Mutating a minibinder against an RNA 2',3'-cyclic phosphodiesterase

The starting design was a helical minibinder of 80 residues, set against an RNA 2',3'-cyclic phosphodiesterase from an unclassified member of the Bacillota. All structures and binding effects described here came from computation, and none from laboratory measurement.

Target sequence: MRAFYGIVFDHETKNMISTIQNEVKQVTSRGKFVPMENFHITLKFLGDIDSNEFDDYCDLLDRAVGGFNPFKISTQGIGEFTKANKSMPYIGIKESKALIAMNKNIQQMVNRSYLTRFENFTPHITLARQAEMKEKASLIEMKNFNIEVSKIALFESKNENNKLIYTERAIIRLV

Starting binder sequence: LKENPNEIPSEDNPNYKEMRAELLRRHNEAVAKGATEDQLIEVYFKFEDEYGKKYPLLKKFFPLLRKFYLRLLKEWRASQ

Predicted structure:
Amino acid sequence: MRAFYGIVFDHETKNMISTIQNEVKQVTSRGKFVPMENFHITLKFLGDIDSNEFDDYCDLLDRAVGGFNPFKISTQGIGEFTKANKSMPYIGIKESKALIAMNKNIQQMVNRSYLTRFENFTPHITLARQAEMKEKASLIEMKNFNIEVSKIALFESKNENNKLIYTERAIIRLV
Amino acid sequence: LKENPNEIPSEDNPNYKEMRAELLRRHNEAVAKGATEDQLIEVYFKFEDEYGKKYPLLKKFFPLLRKFYLRLLKEWRASQ
């Protein structure tokens, strides 16, 4: 199964992100926009994992994040990544010591248990993929807002009928 | 090692067996020298980087080698 660890947003946060995505749509001529139900922050891509290891991956997540209380992060405007001459517009995240520490714990545990490489961590909320932008995404002004980080999930990623579906297979609630 | 673009990665493949044997030898040498867990993990990544550079077509065997090396690490952890 294809899987990743990620931050789960509440409905209010997803609505706020969707409003910003609508502004990005106005300056996008072509692209695959992320559906509202799929908005998240990826903490660690796991790739293709064995279904027999599912419980082990859940235990790793619990140990890696279980020592954290809920914390707040802040958005930091709109940016874009370039990939194969296409754009991936996103909402940036202001540097957060708690988020950096959580990602570091996750990466250390997965590295030791499954021999994954450490990767640079650039937290972001993807708004679209394979986009052709009429203007730079950074020219869009957005009102930044706070997001409470309190729910972390193991997500399964599936492509069904040309739709990318993310399923929250396990949830860790910070307390 | 004899690269073949059409070969299928399997545990019976001679290239896999040769790479597995070399990886095991490097692991045992590091253990004998008192390597830490982090140093043993580095043994794997140094091997993967070296062989991926020299033999790009053998990268298809790396998932099998990683699975083998995770077993070696598990056995080493149990012995500590």
């Amino acid at each position: 199964m294809r899987a990743f660890y990620g931050i789960v947003f509440d409905h209010e946060t997803k609505n706020m992100i969707s409003t910003i995505q609508n502004e990005v749509k106005q300056v996008t001529s072509r692209g695959k926009f992320v559906p509202m139900e799929n908005f998240h922050i990826t903490l660690k891509f796991l790739g293709d994992i064995d279904s027999n290891e599912f419980d082990d991956y859940c235990d790793l997540l619990d140990r890696a994040v279980g020592g954290f209380n809920p914390f707040k992060i802040s958005t930091q405007g709109i940016g874009e990544f370039t990939k194969a001459n296409k754009s991936m517009p996103y909402i940036g995240i202001k540097e957060s010591k708690a988020l950096i520490a959580m990602n570091k714990n996750i990466q250390q545990m997965v590295n030791r248990s499954y021999l994954t490489r450490f990767e640079n961590f650039t937290p972001h909320i993807t708004l679209a993929r394979q986009a052709e932008m009429k203007e730079k995404a950074s020219l869009i002004e957005m009102k930044n807002f706070n997001i409470e980080v309190s729910k972390i999930a193991l997500f399964e990623s599936k492509n069904e009928n040309n739709k990318l579906i993310y399923t929250e297979r396990a949830i860790i609630r910070l307390v | 090692l004899k690269e073949n673009p059409n070969e299928i990665p399997s545990e019976d493949n001679p290239n896999y067996k040769e790479m597995r044997a070399e990886l095991l030898r490097r692991h045992n040498e590091a253990v004998a020298k008192g390597a830490t867990e982090d140093q043993l993990i580095e043994v794997y990544f140094k091997f993967e980087d070296e062989y991926g550079k020299k033999y790009p077509l053998l990268k298809k065997f790396f998932p099998l080698l990683r699975k083998f090396y995770l077993r070696l690490l598990k056995e080493w952890r149990a012995s500590q």

The binder's second and third helices faced the end of a target helix and the loop after it. Binder residues Ile41, Tyr44, Phe45, Arg66, Tyr69 and Leu70 surrounded the loop's Leu115. On one side, the binder's Glu37 and Asp38 formed salt bridges with target Arg112, and on the other, Glu48 and Asp49 paired with target Arg117.

Once p.Arg66Lys was made in the first trial, the predicted interaction with the target was strengthened. Arg66, on the third helix, had rested against target Leu115. Lysine kept that contact and added a hydrogen bond to the Leu115 backbone, which may explain the gain. This variant became the running best.

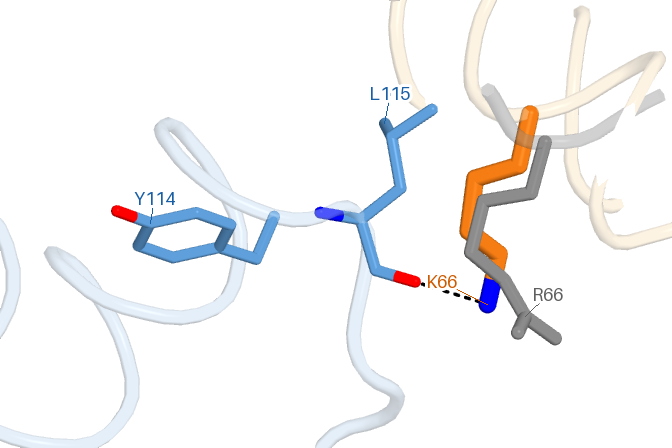
Close-up of p.Arg66Lys near Tyr114 and Leu115, with the old side chain gray, the new one orange and target residues blue. Here and below, any dashes link polar atoms that lie close in one sampled model; the text goes by what most predictions agree on, which may be fewer bonds.

When p.Leu73Glu was modeled, the complex was destabilized, and the mutation was dropped. Leu73, also on the third helix, had only grazed target Leu115, and glutamate found no lasting contact. So small a change in contacts did not explain the loss.

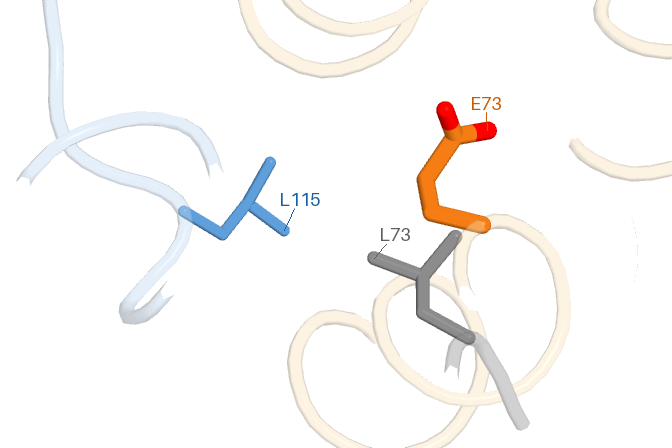
Position 73 with p.Leu73Glu, beside target Leu115.

Should p.Ile41Thr be adopted, the next prediction ran, the target would be held more weakly. Ile41, on the second helix, had lain against target Arg112 and Leu115, whereas the smaller, polar threonine reached only Leu115. In this setting it apparently offered nothing in exchange for the lost packing, and it was not kept.

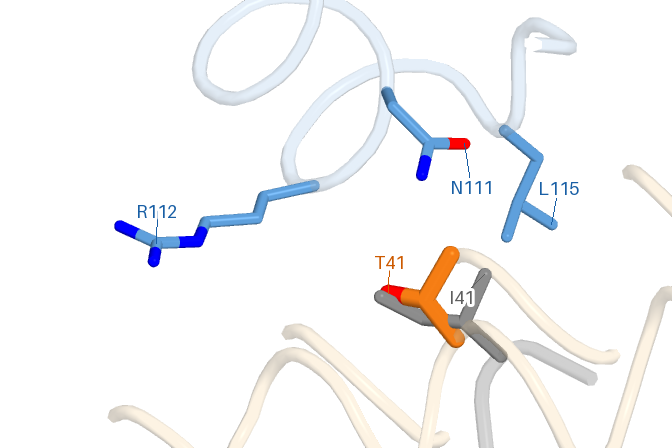
The p.Ile41Thr site, with target Asn111, Arg112 and Leu115.

In the presence of p.His27Tyr, predicted binding appeared essentially unaffected. Neither side chain at this first-helix position made steady contact with the target. Binder Phe45 lost its contact with target Thr116 at no evident cost, and the running best stood.

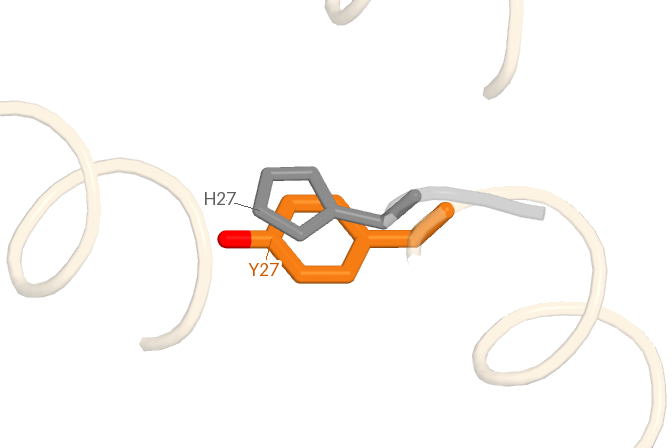
Close-up of p.His27Tyr, with no target residue near enough to be drawn.

Once p.Phe45Lys was made, the predicted interaction was severely undermined. Phe45, on the second helix, had covered target Leu115, Thr116 and Arg117, but the variant could not be placed reliably on the target. Losing a broad nonpolar ring and bringing a positive charge toward Arg117 could both have hurt.

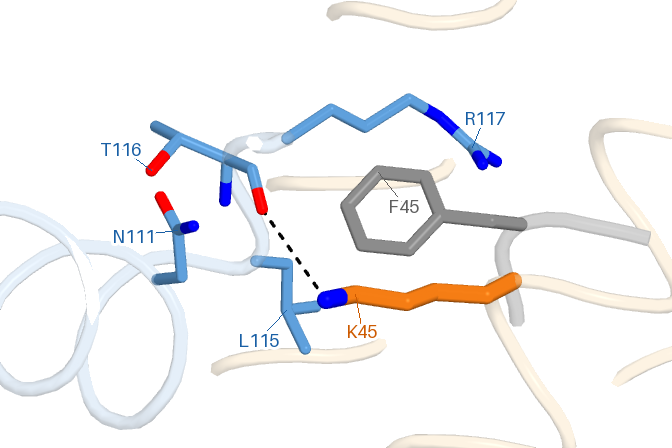
The p.Phe45Lys mutation among target Asn111, Leu115, Thr116 and Arg117.

When p.Ile41Thr + p.Leu73Glu was modeled, the complex was greatly destabilized. No dependable binding arrangement emerged. Each mutation had been unfavorable alone, and together they probably removed too much nonpolar surface from around target Leu115.

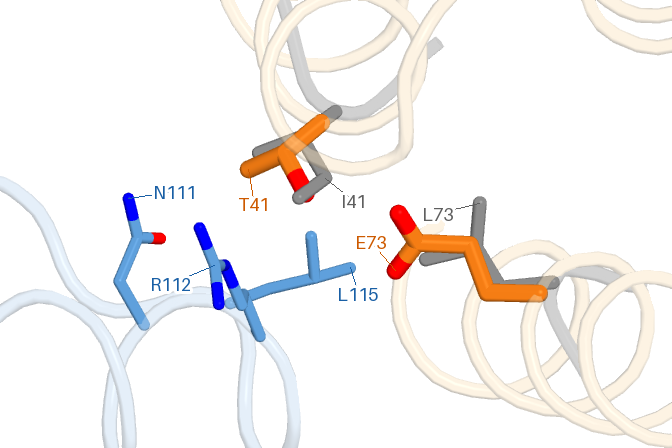
View of p.Ile41Thr + p.Leu73Glu with target Asn111, Arg112 and Leu115.

With p.Asp38Trp + p.Ile41Thr adopted, the target was predicted to be held far more tightly. On the second helix, Asp38 gave up its salt bridge to target Arg112, and the large tryptophan ring spread over target Gln107, Asn111 and Phe118. Thr41 exchanged isoleucine's packing for a hydrogen bond to Asn111.

The third helix adjusted too. Binder Leu70 gained contact with target Ser113, Lys66 and Arg77 lost their hydrogen bonds to the target backbone, and Arg77 settled against Arg112 despite their like charges. Since threonine alone had been harmful, the tryptophan may have changed the fit enough to give it a partner, though tryptophan was never tried with Ile41. Both mutations entered the running best.

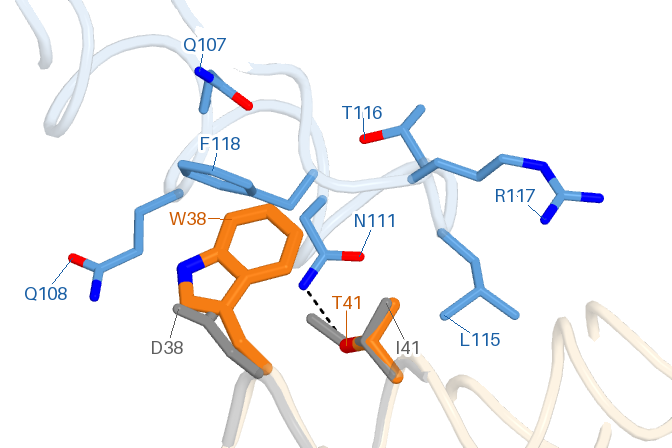
The p.Asp38Trp + p.Ile41Thr pair near target Gln107, Asn111 and Phe118, with the old binder laid onto the new pose.

In the presence of p.Leu73Glu, tried again on this new background, predicted binding appeared enhanced. Leucine had brushed target Leu115, and glutamate brushed both Asn111 and Leu115, too faint a difference to account for the gain. The mutation was carried forward, a reminder that an outcome can reverse once neighboring residues change.

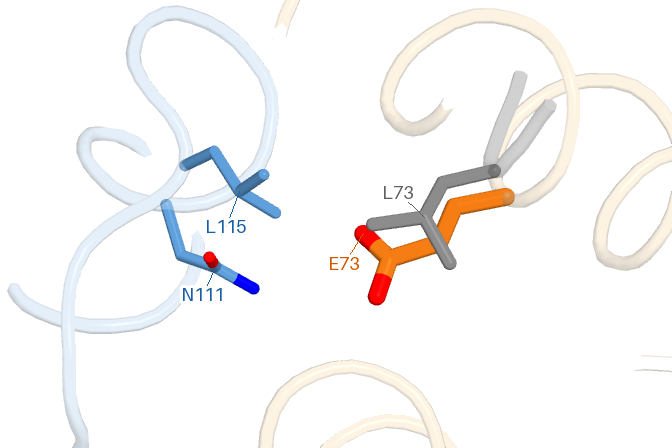
The p.Leu73Glu mutation beside target Asn111 and Leu115.

Once p.Tyr44Ser was made, the predicted interaction was badly undermined. Tyr44, on the second helix, had pressed against target Leu115, and with serine there was no trustworthy model of the complex. Such a short side chain presumably left one wall of the leucine's pocket open.

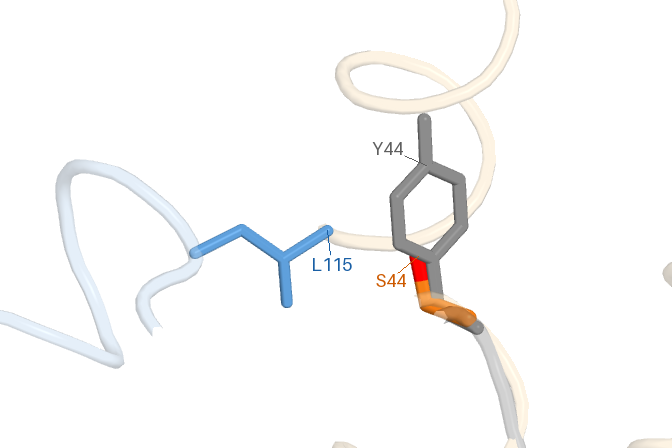
The p.Tyr44Ser variant laid onto the earlier design's pose, next to target Leu115.

When p.Glu37Lys + p.Glu48Asp was modeled, the complex was sharply destabilized. These second-helix glutamates had paired with target Arg112 and Arg117, respectively, and the variant found no convincing position. Lysine reversed a charge and aspartate shortened an acid's reach, but their effects could not be separated.

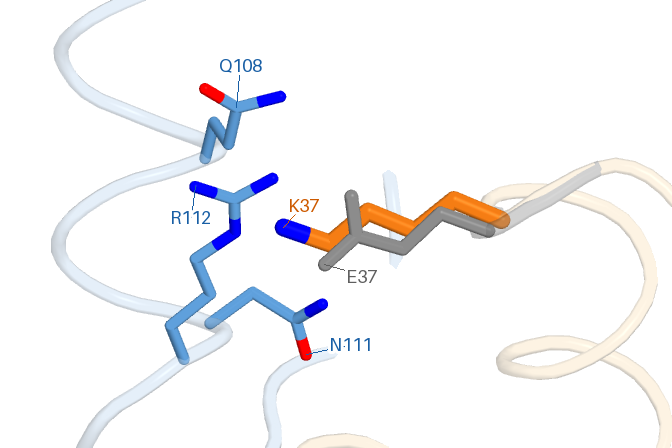
The p.Glu37Lys mutation near target Gln108, Asn111 and Arg112, with the variant laid onto the earlier design's pose.

Were p.Trp38Leu + p.Phe45Gln adopted, the target was expected to be held far more weakly. Trp38 by now touched target Arg117 as well as Gln107, Asn111 and Phe118, while Phe45 covered Leu115 through Arg117. Without these rings the binder's placement became uncertain, and either loss could have been responsible.

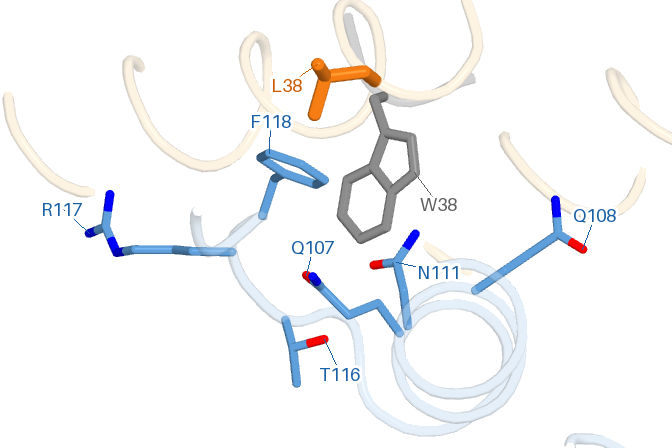
The p.Trp38Leu mutation near target Gln107, Asn111, Arg117 and Phe118, with the variant laid onto the earlier design's pose.

In the presence of p.Phe45Val, predicted binding appeared greatly diminished. Valine only skimmed target Leu115 and Arg117 and missed Thr116. Binder Thr41 gained packing on Asn111 and Leu115, and binder Glu42 formed a salt bridge with Arg117, without making up the loss. Being nonpolar was evidently not enough at position 45, where the ring's breadth seemed to matter.

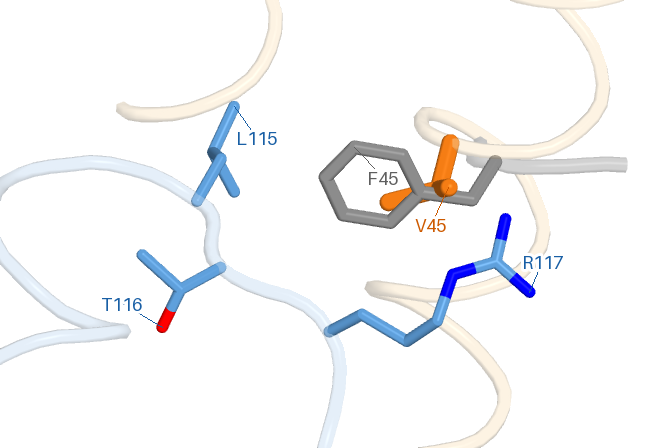
Close-up of p.Phe45Val against target Leu115, Thr116 and Arg117.

Once p.Tyr44Gln + p.Asp49Glu was made, the predicted interaction was heavily undermined. Tyr44 had flanked target Leu115 and Asp49 had paired with Arg117, but the variant's contacts could not be read with confidence. The earlier serine result cast suspicion on the missing ring, although the longer acid may have contributed.

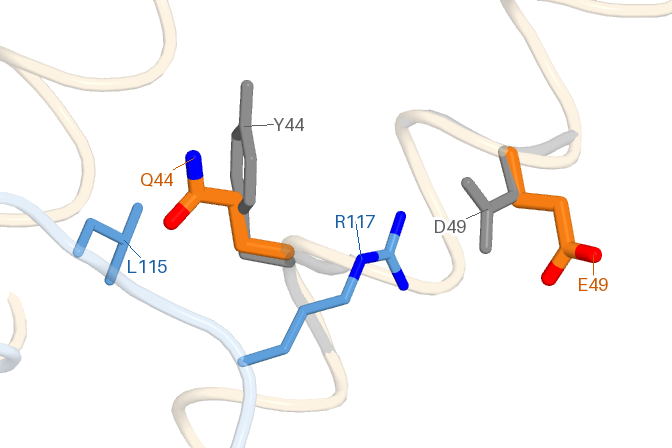
The p.Tyr44Gln + p.Asp49Glu variant laid onto the earlier design's pose, with target Leu115 and Arg117.

When p.Arg77Tyr was modeled, the complex was destabilized. Tyrosine kept this third-helix position's packing on target Arg112 and removed the like-charge pairing, which might have seemed helpful. However, while binder Glu37 gained a hydrogen bond to target Gln108, Trp38 lost contact with Arg117. That shift may have outweighed any electrostatic relief, and Arg77 stayed.

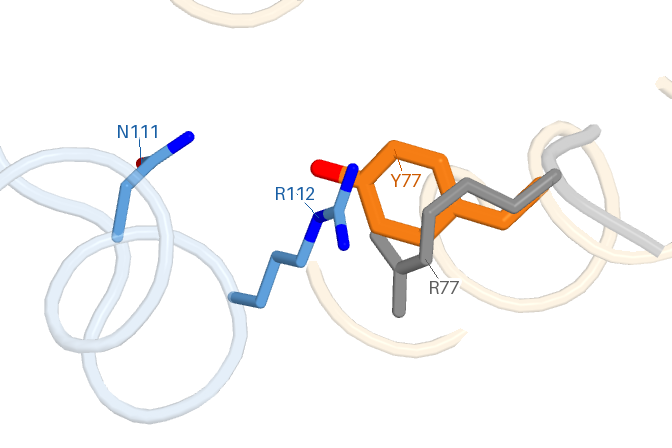
The p.Arg77Tyr site, with target Asn111 and Arg112.

With p.Glu37Tyr adopted, the target was predicted to be held much more weakly. Tyrosine lay against target Gln108 and hydrogen-bonded to Asn111, but the salt bridge to Arg112 was gone, and Trp38 again lost Arg117. The negative charge was probably worth more than the new contacts, especially with binder Arg77 so close to Arg112.

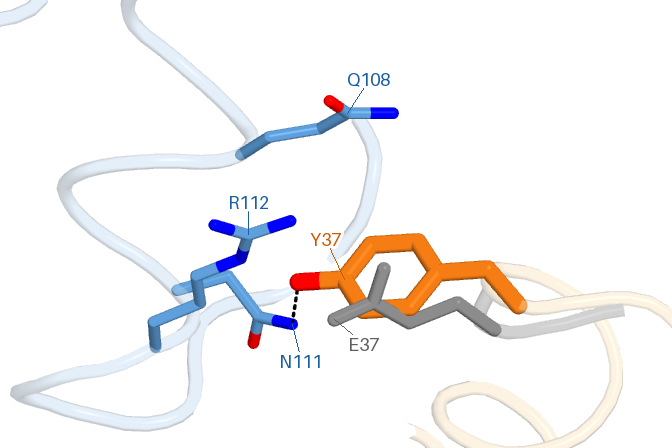
View of p.Glu37Tyr facing target Gln108, Asn111 and Arg112.

In the presence of p.Trp38Thr, predicted binding appeared sharply diminished. Threonine retained target Phe118, which binder Thr41 now also touched, but it no longer reached Gln107, Asn111 or Arg117. This single mutation supported the idea that tryptophan's wide surface was central to the improved fit.

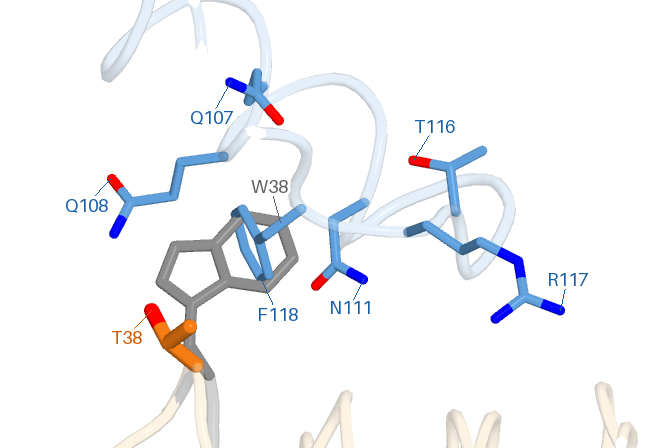
The p.Trp38Thr mutation near target Gln107, Asn111, Arg117 and Phe118.

Once p.Phe45His + p.Leu70Phe was made, the predicted interaction was severely undermined. Phe45 had covered the target loop and Leu70 had nestled against target Arg112, Ser113 and Leu115, but the variant yielded no credible complex. Histidine is smaller and more polar than phenylalanine, and a ring at position 70 may have crowded the site, so the cause remained open.

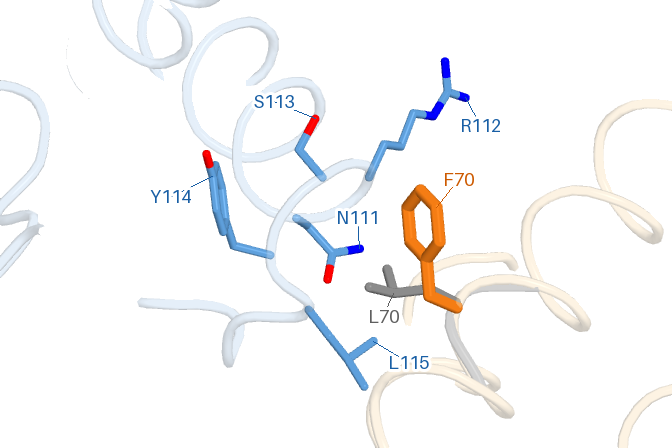
The p.Leu70Phe mutation near target Arg112, Ser113 and Leu115, with the variant laid onto the earlier design's pose.

When p.Asp49Arg + p.Tyr55His was modeled, the complex was destabilized. Position 49 went from a salt bridge with target Arg117 to a like charge beside it, while binder Glu42 picked up a bridge to that arginine. Position 55, in a binder loop, had no steady target contact either way, making the charge reversal the likelier, though unproven, cause.

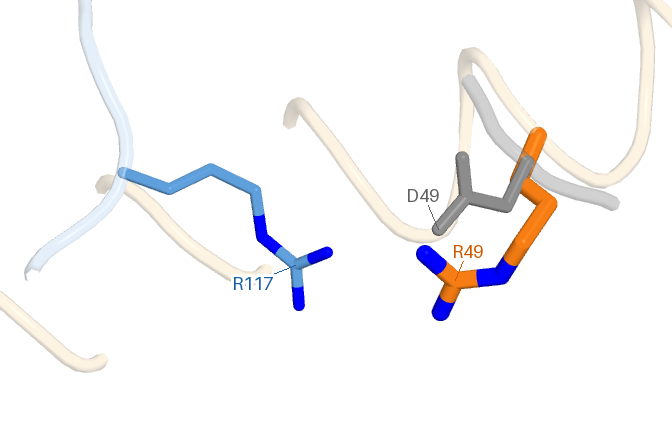
Close-up of p.Asp49Arg beside target Arg117.

The best design overall therefore carried p.Asp38Trp + p.Ile41Thr + p.Arg66Lys + p.Leu73Glu. It was predicted to bind far better than the starting design, with a confidently modeled interface.

Final binder sequence: LKENPNEIPSEDNPNYKEMRAELLRRHNEAVAKGATEWQLTEVYFKFEDEYGKKYPLLKKFFPLLKKFYLRLEKEWRASQ

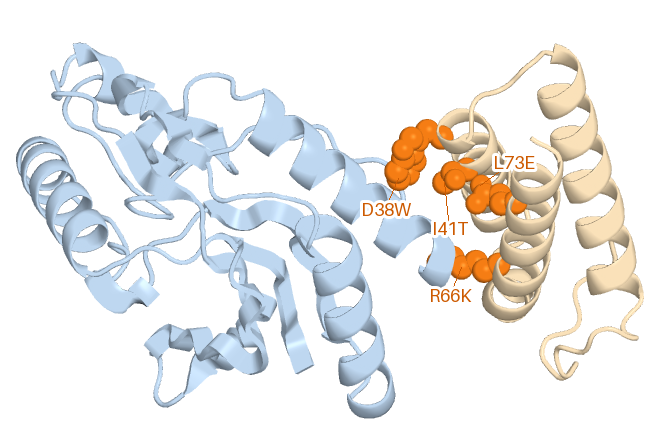
The whole final complex, with the target pale blue, the binder pale orange and the side chains that differ from the start as orange spheres.

For this target, the predictions favored enclosing its Leu115 with binder Tyr44, Phe45, Lys66, Tyr69 and Leu70, with large aromatic rings at 44 and 45. They also favored tryptophan at 38, spanning target Gln107, Asn111, Arg117 and Phe118. Thr41, hydrogen-bonded to Asn111, and Glu73 appeared only in improved designs that contained that tryptophan. Acids suited the target's arginines, with Glu37 facing Arg112 and Glu48 and Asp49 facing Arg117, although binder Arg77 was preferred to tyrosine despite its charge. The changes to avoid, by these predictions, were smaller or more polar side chains in place of the rings at 38, 44 and 45, loss of the acid at 37, and probably a positive charge at 49.